# Side-chain requirements for an antibody Fv against a DUF3006 protein

A binder at this site has two kinds of chemistry to satisfy. The target, a DUF3006 domain-containing protein from Eubacteriales, presents strands and a loop bearing carboxylates, which are costly to remove from water unless they receive polar partners. Beside them lies a helical stretch where aliphatic side chains and a tryptophan sit among basic residues, followed by an acidic tail.

Target sequence: MTYIIDRFEGSFAVCEQENGSFITIPRFHLPKEAKEGDCIQYIDNTYTINEDETNARSIRIQEKLNSLWED

Starting Fv: VH: QVQLVQSGAEVKKPGASVKVSCKASGYILSIQLTHWVRQAPGQGLEWMGRILFDEGKKKYAPRLQDRVTMTRDTSTSTVYMELSSLRSEDTAVYYCARVNRLKLTIAYWGQGTTVTVSS VL: DVVMTQSPLSLPVTLGQPASISCKSSQSLDDSNGFQPLNWFQQRPGQSPRRLIYEVSNRASGVPDRFSGSGSGTDFTLKISRVEAEDVGVYYCMQDGPRSDTFGQGTRLEIK

Modelled complex:
């Protein structure tokens, strides 16, 4: 299962799944270094950060966001 | 779930202006890119423009850019669409729509606001 | 502006039969950023539109797997493998490329 951290609200991460649904994950279940925009995988009852996918997705999203204002 | 709540229906005369509000309730995404889309009775969807809440950047559909203004109020977390010099052809349901963060694609729609322009 | 053209504009279908809706763009929608900016929305009678398919072929949350999208370049297709009564409504393709967003005219799906 893959999740994108949208933001933190108190002791919870608000996460979007690839299917467009949302869940909350307690922060203590996440790696300490987890931050907004990280791609998180749930494998073997453990949440881990997918650094390669996080970086690739971040670049794609920023490029799209910047392009929305071009003439 | 993200829920977008729009202001109520309006009846206007030709030449007037209308201002429709849109506010997210419940679950709020960190990227707040809002589109406005309208639908005349029995017709298809027409994109009007978009606004990025945090920076206030805007882009309008060329057909409407003379008459449409999109703004936001950071104190109430509300976006607005104002259409001036109303004509009978502007009678429509006006929707706000927000993107998801995953792909920046329209994923959430408001309930719609009916604007009727009649003499 | 990119013009999106749907066909057919009216699609009467017998319950349980497949349906297919074509969407053609006036310009290629392939881009160098890795996004494929073609989406499908469903609008049931009296309701707001809802997201059905994003990035050509990805089903949104809660969309049954009888819906599928495909295509590339200028030619895109939405298919319903087996039409059910709840599928009545208008279907729109939409491109969300870098300049303006544009919708197709809509395809009205009805049960005959």

All structures here are computed, and each verdict on binding is a prediction from them rather than a measurement. Residues are numbered sequentially along each chain, not by an antibody convention, and binder residues are marked heavy or light. Each round is compared with the template, the best design up to that point.

In the starting model, heavy CDR-H2 gathers around target W69, while heavy CDR-H1 lies against the strand carrying target D6 and R7. Heavy CDR-H3 spans the strands and the helix, and the light chain adds further helix contacts.

Round 1. The prediction for heavy L33R/R101N is that binding goes down. In the template, heavy L33 rests against target W69 and heavy R101 against target D6, but the variant cannot be placed on the target with confidence. Putting a charged arginine where leucine met an indole ring is a plausible cost, although its effect cannot be separated from that of shortening heavy residue 101. The starting design remains the template.

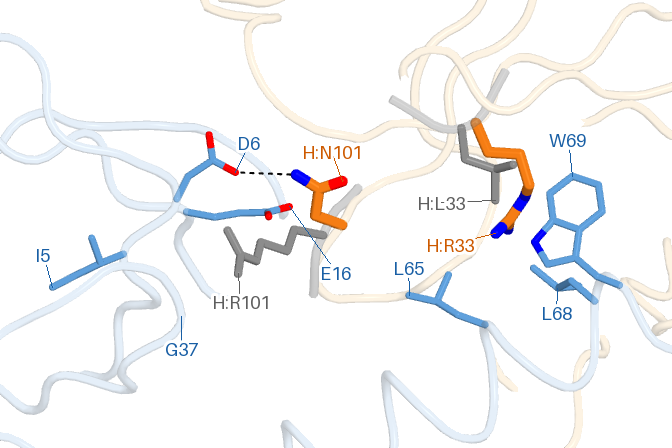
Heavy L33R/R101N near target D6, E16, L65, L68 and W69, with old side chains in gray, new ones in orange and target residues in blue. Throughout, dashed lines are the polar contacts of just the one model drawn; the discussion ignores those that don't recur across predictions.

Round 2. Taken as a pair, light F35H/G97E appears to disfavor binding in the model. Light F35, in CDR-L1, lies across target R60, I61 and K64, and light G97, in CDR-L3, grazes target L68. No reliable complex emerges for the variant. Histidine offers a less hydrophobic ring, and glutamate brings bulk and charge close to a leucine, so either mutation could be responsible. Neither is kept.

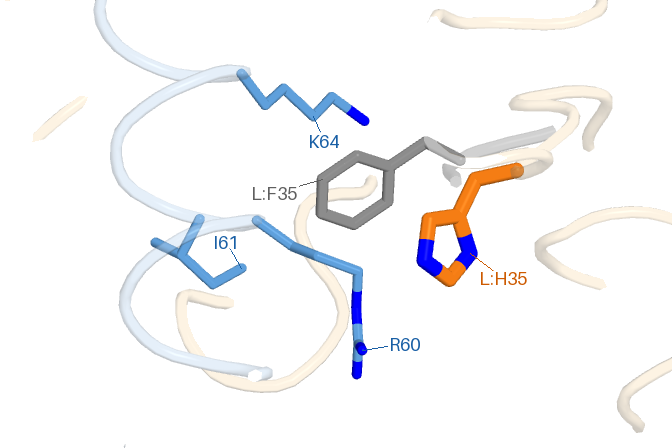
Light F35H beside target R60, I61 and K64, with variant and template superimposed.

Round 3. For heavy S30R/Y108I, the model returns impaired binding to the target. The small hydroxyl of heavy S30 hydrogen-bonds to the backbone of target D6, and heavy Y108, in CDR-H3, leans on target F22. Arginine is probably too long to reproduce the first contact, and isoleucine lacks the ring used in the second. The variant's placement is uncertain, so both explanations are tentative, and the template stands.

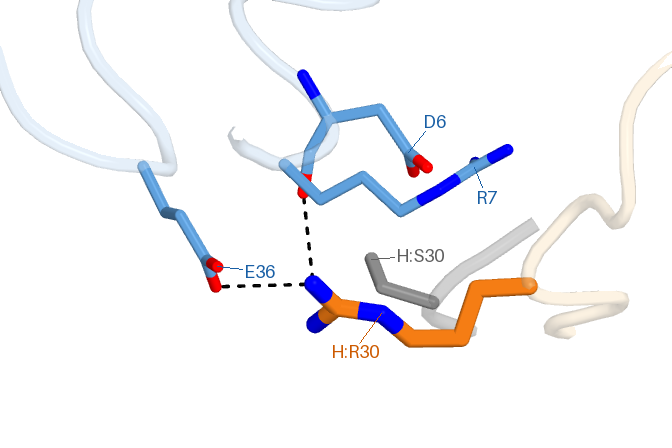
Heavy S30R with target D6, R7 and E36.

Round 4. Heavy N100H is worth a look, because it does not move predicted binding. The asparagine, in CDR-H3, only brushes target E16. Histidine comes within reach of target D6, E16 and F22 without engaging any of them firmly, and light S61 loses contact with target S21. In this setting, proximity to the acidic patch seems to add little, and the mutation is not adopted.

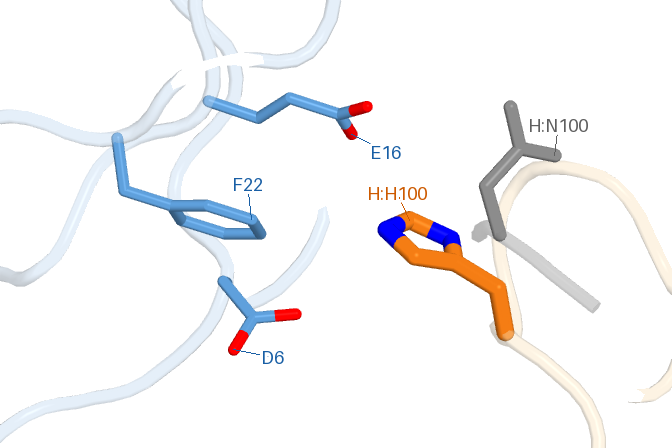
Heavy N100H with target D6, E16 and F22.

Round 5. Our model suggests that heavy R101W/light F35D has little effect on recognition of the target. Heavy residue 101 exchanges its contact with target D6 for a backbone hydrogen bond to target E16. Light D35 finds no lasting partner where phenylalanine covered target R60, I61 and K64, despite the basic residues there. Either the ring is dispensable or the two mutations offset each other. The template is unchanged.

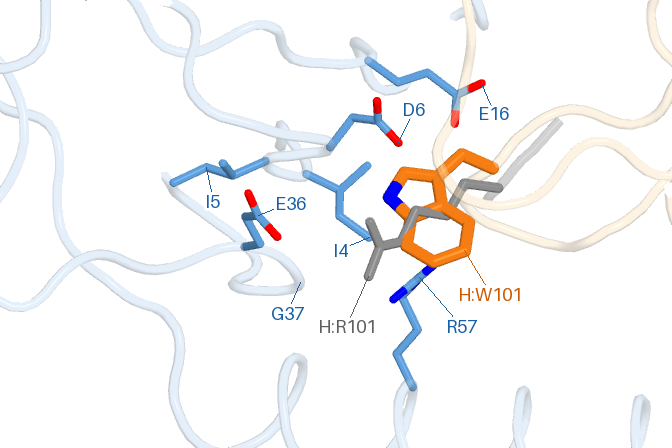
Heavy R101W among target residues including D6, E16, E36 and R57.

Round 6. For heavy Y27W/N100D, the computed effect on binding is essentially null. Heavy Y27, in CDR-H1, sits against target R7 and V14, whereas the larger tryptophan only skims target R7 and E9. Heavy D100 places a negative charge near target E16. Both changes look unhelpful, but heavy K103 also leaves the like charge of target R57, which may compensate. The contacts do not fully explain the result, and the pair is set aside.

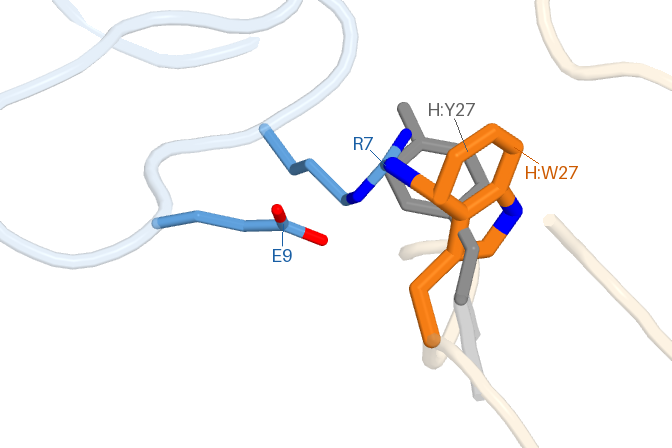
Heavy Y27W beside target R7 and E9, with variant and template superimposed.

Round 7. The call for heavy N100Y/R101H is that predicted binding goes up. Where asparagine hardly reached target E16, heavy Y100 hydrogen-bonds to it and also rests against target D6. Heavy H101 preserves the arginine's contact with target D6 and adds a hydrogen bond to its backbone. Rings bearing polar groups may suit this patch because they cover it while replacing bonds to water, though neither mutation can be credited alone. Contacts with target R57 and S21 are lost elsewhere. This variant becomes the template.

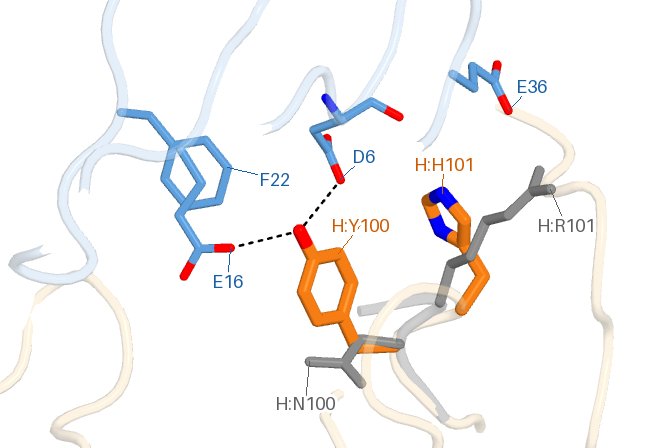
Heavy N100Y/R101H beside target D6, E16, F22 and E36, with variant and template superimposed.

Round 8. Taken on its own, heavy L29P appears to favor binding in the model. In the current template, heavy L29 has no stable contact with the target, and proline merely grazes target E36. The more telling changes involve other residues: heavy S30 gains a backbone hydrogen bond to target E36, and heavy H101 gains a hydrogen bond to target D6. Heavy K103 also moves clear of target R57, while light Y54 loses a hydrogen bond to target E16. Because proline restricts the backbone, it may act by holding CDR-H1 in a useful shape. It is carried forward.

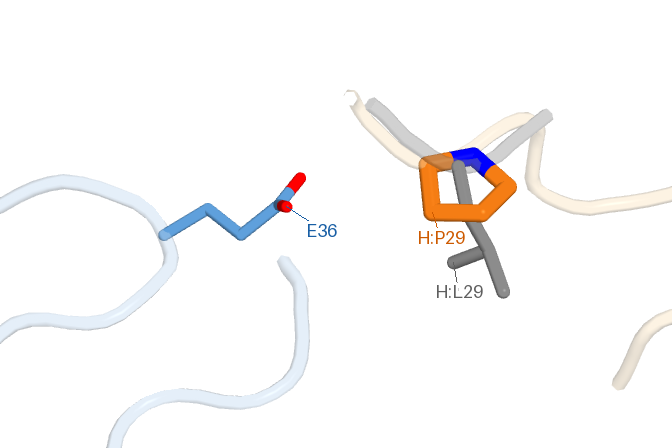
Heavy L29P with target E36.

Round 9. For light P98Y, the model returns essentially unaltered binding. The CDR-L3 proline touches target S67, whereas tyrosine settles on no part of the target, and heavy I31 loses its contact with target L65. The added ring evidently goes unused, and the lost contacts seem to cost little here. The template keeps its proline.

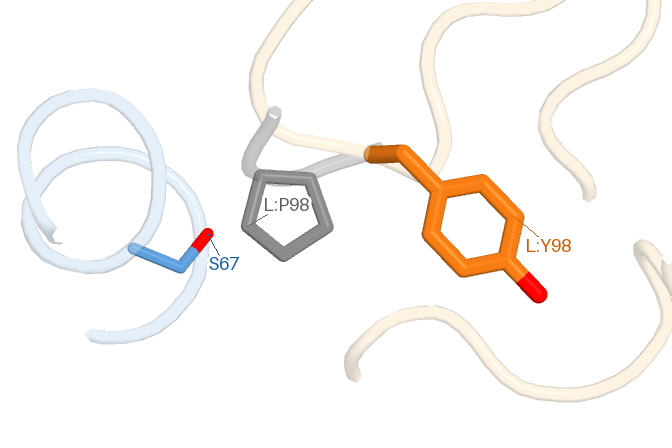
Light P98Y with target S67.

Round 10. Heavy L52V deserves attention, because it is predicted to impair binding severely. Heavy L52, in CDR-H2, fits against both target L65 and W69, and with valine the model finds no dependable arrangement of the complex. Valine is also hydrophobic, but it is shorter and branches closer to the backbone. The position therefore seems to require the reach and shape of leucine, which is retained.

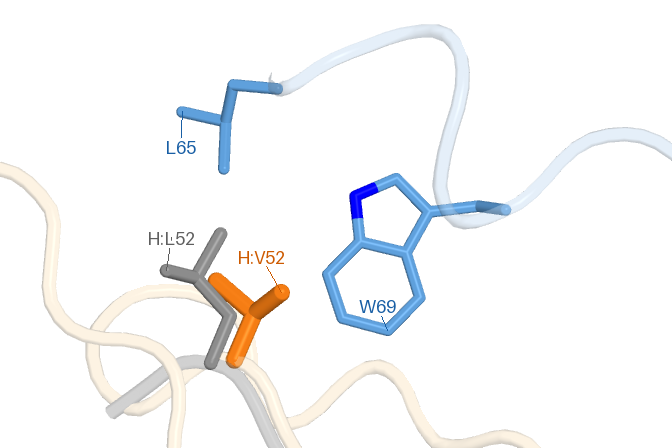
Heavy L52V beside target L65 and W69, with variant and template superimposed.

Round 11. Our model suggests that heavy K59D greatly hinders recognition of the target. This CDR-H2 lysine lies along target W69, hydrogen-bonds to the backbone of target E70 and forms a salt bridge with target D71. Aspartate makes only glancing contact with target S67, L68 and W69, and the Fv binds in a different orientation. A short acid probably fails in two ways, offering the indole little surface and facing the acidic tail with a like charge. The mutation is dropped.

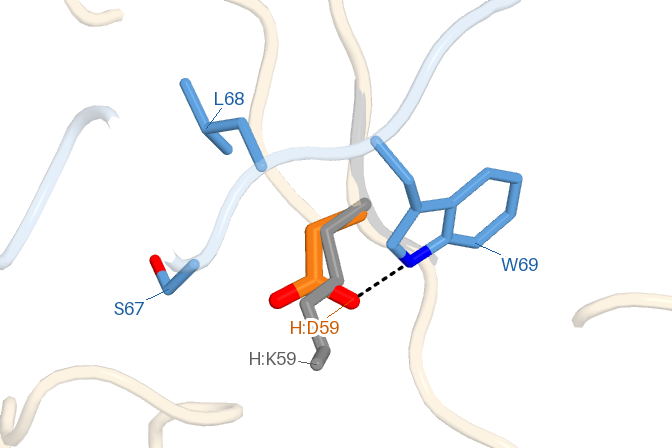
Heavy K59D beside target S67, L68 and W69, with variant and template superimposed.

Round 12. For light N33Y, the predicted effect on binding is close to null. The CDR-L1 asparagine scarcely reaches target R60 and E63, while tyrosine spreads over target E63, K64 and S67. However, heavy K103 loses its salt bridge with target E16 and again approaches target R57. Better packing on the helix may thus be cancelled by poorer charge pairing elsewhere, and the template stays as it is.

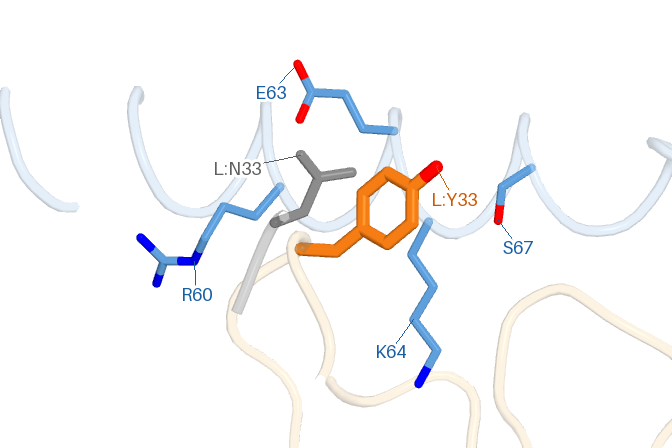
Light N33Y with target R60, E63, K64 and S67.

Round 13. The prediction for heavy L52V/light Y54R is that binding falls sharply. The leucine that meets target L65 and W69 is again shortened, and the framework residue light Y54, at the fringe of target E16, becomes positively charged. The variant has no trustworthy placement. Since heavy L52V alone causes a large predicted loss in round 10, it suffices to explain this one. The arginine provides no rescue, its separate effect is unknown, and neither mutation is kept.

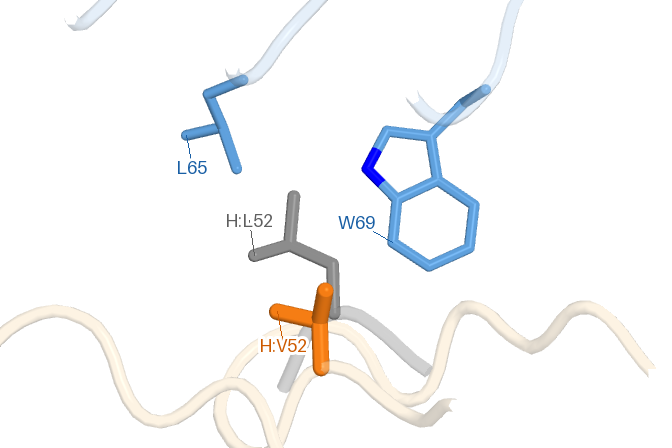
Heavy L52V with target L65 and W69.

Round 14. Taken on its own, heavy L104H appears to disfavor binding strongly in the model. This CDR-H3 leucine nestles among target I61, K64 and L65, where histidine holds no consistent contact. The Fv shifts, and heavy L102 moves against target I61 and L65, but heavy Y100 loses its hydrogen bond to target E16, and heavy I31 and H101 lose contacts too. A flat, polar imidazole is probably a poor match for this aliphatic face of the helix. The leucine stays.

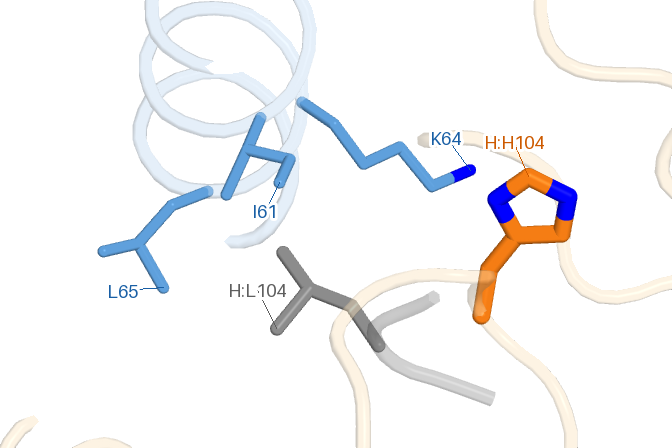
Heavy L104H with target I61, K64 and L65.

Round 15. For heavy Y100H, the model returns improved binding to the target. Tyrosine contacts target D6 and F22 and hydrogen-bonds to target E16, whereas the smaller histidine hydrogen-bonds to target D6. Heavy H101 gives up a hydrogen bond to that aspartate, and heavy L102 moves from target I4 and D6 to target G37 and I61, plausibly a better setting for leucine. Histidine at heavy position 100 makes no clear difference in round 4, so its value seems to depend on heavy H101, heavy P29 or both. This variant becomes the template.

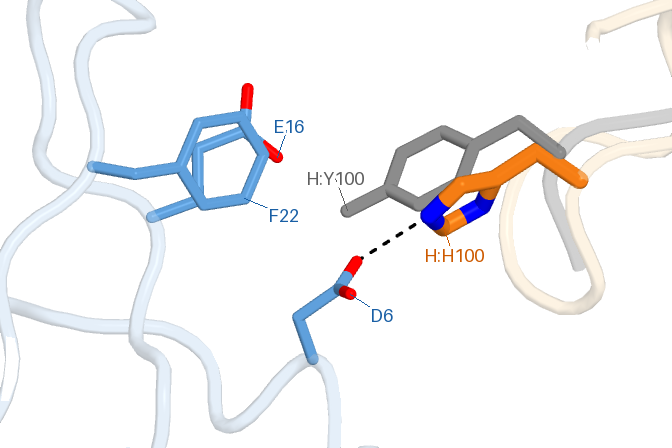
Heavy Y100H with target D6, E16 and F22.

Round 16. Heavy R50D merits a look, because it greatly impairs predicted binding. The CDR-H2 arginine lies against target L68 and W69 and hydrogen-bonds to the backbone of target L68. Aspartate hardly reaches that leucine and cannot donate such a bond. The Fv is displaced, and heavy S30, heavy K59 and light P98 each lose an interaction, which suggests that the arginine helps to position the whole interface. The template is retained.

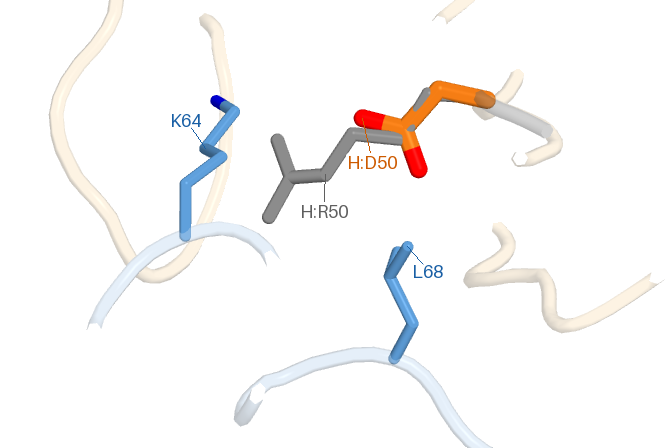
Heavy R50D beside target K64 and L68, with variant and template superimposed.

Round 17. Our model suggests that heavy K59V severely hinders recognition of the target. Valine settles against target L68 but replaces none of the lysine's interactions with target W69, E70 and D71. As the Fv moves, heavy Y27 and S30 lose their hydrogen bonds to target E36. Read with round 11, this implies that charge repulsion is not the whole explanation, since a neutral residue also fares badly. Both substitutes lack the length and terminal amine of lysine, which remains in the template.

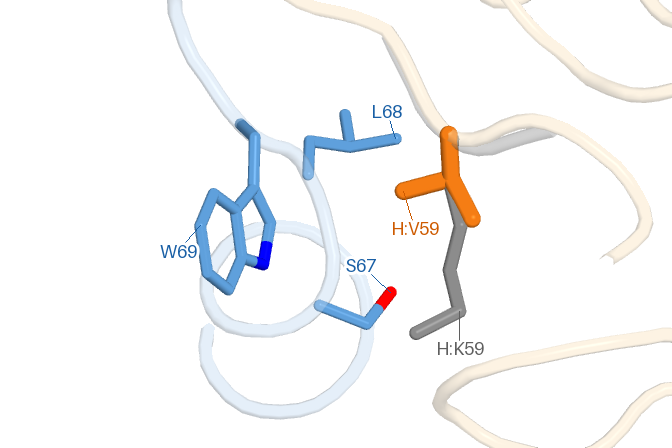
Heavy K59V beside target S67, L68 and W69, with variant and template superimposed.

Round 18. For heavy Y27F/I31L, the computed effect on binding is unfavorable. Phenylalanine still contacts target R7 and E36 but has no hydroxyl to hydrogen-bond with the glutamate. Leucine at heavy position 31 only brushes target L65, against which isoleucine sits firmly. Heavy S30 and H101 also each lose an interaction with target E36. Either conservative mutation could loosen CDR-H1, and their shares cannot be separated. Neither is carried forward.

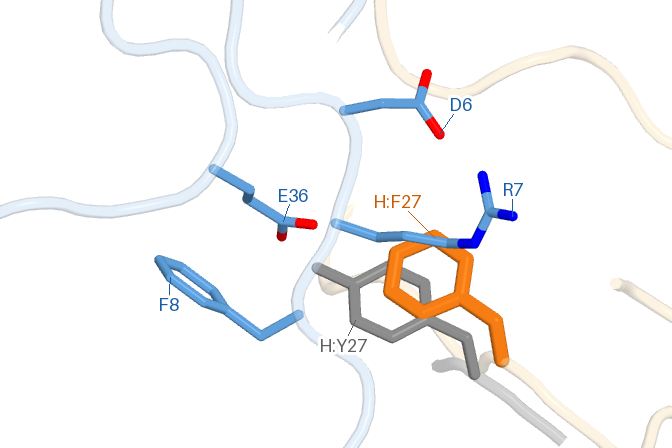
Heavy Y27F with target D6, R7, F8 and E36.

The best design of the series is the template from round 15, which differs from the start by heavy L29P/N100H/R101H. It is predicted to bind far better than the starting Fv, and its interface is modelled with confidence.

Final Fv: VH: QVQLVQSGAEVKKPGASVKVSCKASGYIPSIQLTHWVRQAPGQGLEWMGRILFDEGKKKYAPRLQDRVTMTRDTSTSTVYMELSSLRSEDTAVYYCARVHHLKLTIAYWGQGTTVTVSS VL: DVVMTQSPLSLPVTLGQPASISCKSSQSLDDSNGFQPLNWFQQRPGQSPRRLIYEVSNRASGVPDRFSGSGSGTDFTLKISRVEAEDVGVYYCMQDGPRSDTFGQGTRLEIK

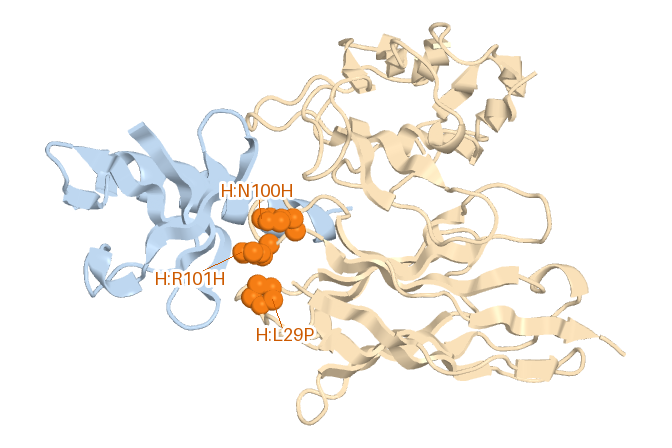
The whole final complex, with the target in pale blue, the binder in pale orange and the side chains that differ from the start as orange spheres.

The predictions favor a binder that holds the target's helix and tail with long, closely fitted side chains. Heavy L52 covers target L65 and W69, and heavy L104 lies among target I61, K64 and L65. Heavy R50 and K59 combine packing against target W69 with hydrogen bonds to the nearby backbone, and the lysine also pairs with target D71. Every substitution tried at these four positions brings a large predicted loss.

On the acidic side, the predictions favor compact hydrogen-bonding groups that work together: histidines at heavy 100 and 101 facing target D6, and the hydroxyls of heavy Y27 and S30 facing target E36, with heavy P29 apparently shaping that loop. Heavy K103 supplies a counter-charge for target E16. Light positions 33 and 98 tolerate tyrosine without predicted benefit. The changes to avoid are shortening heavy L52, putting a polar ring at heavy 104, and replacing heavy R50 or K59 with a short side chain. Even conservative mutations in CDR-H1 call for care when they disturb the network around target E36.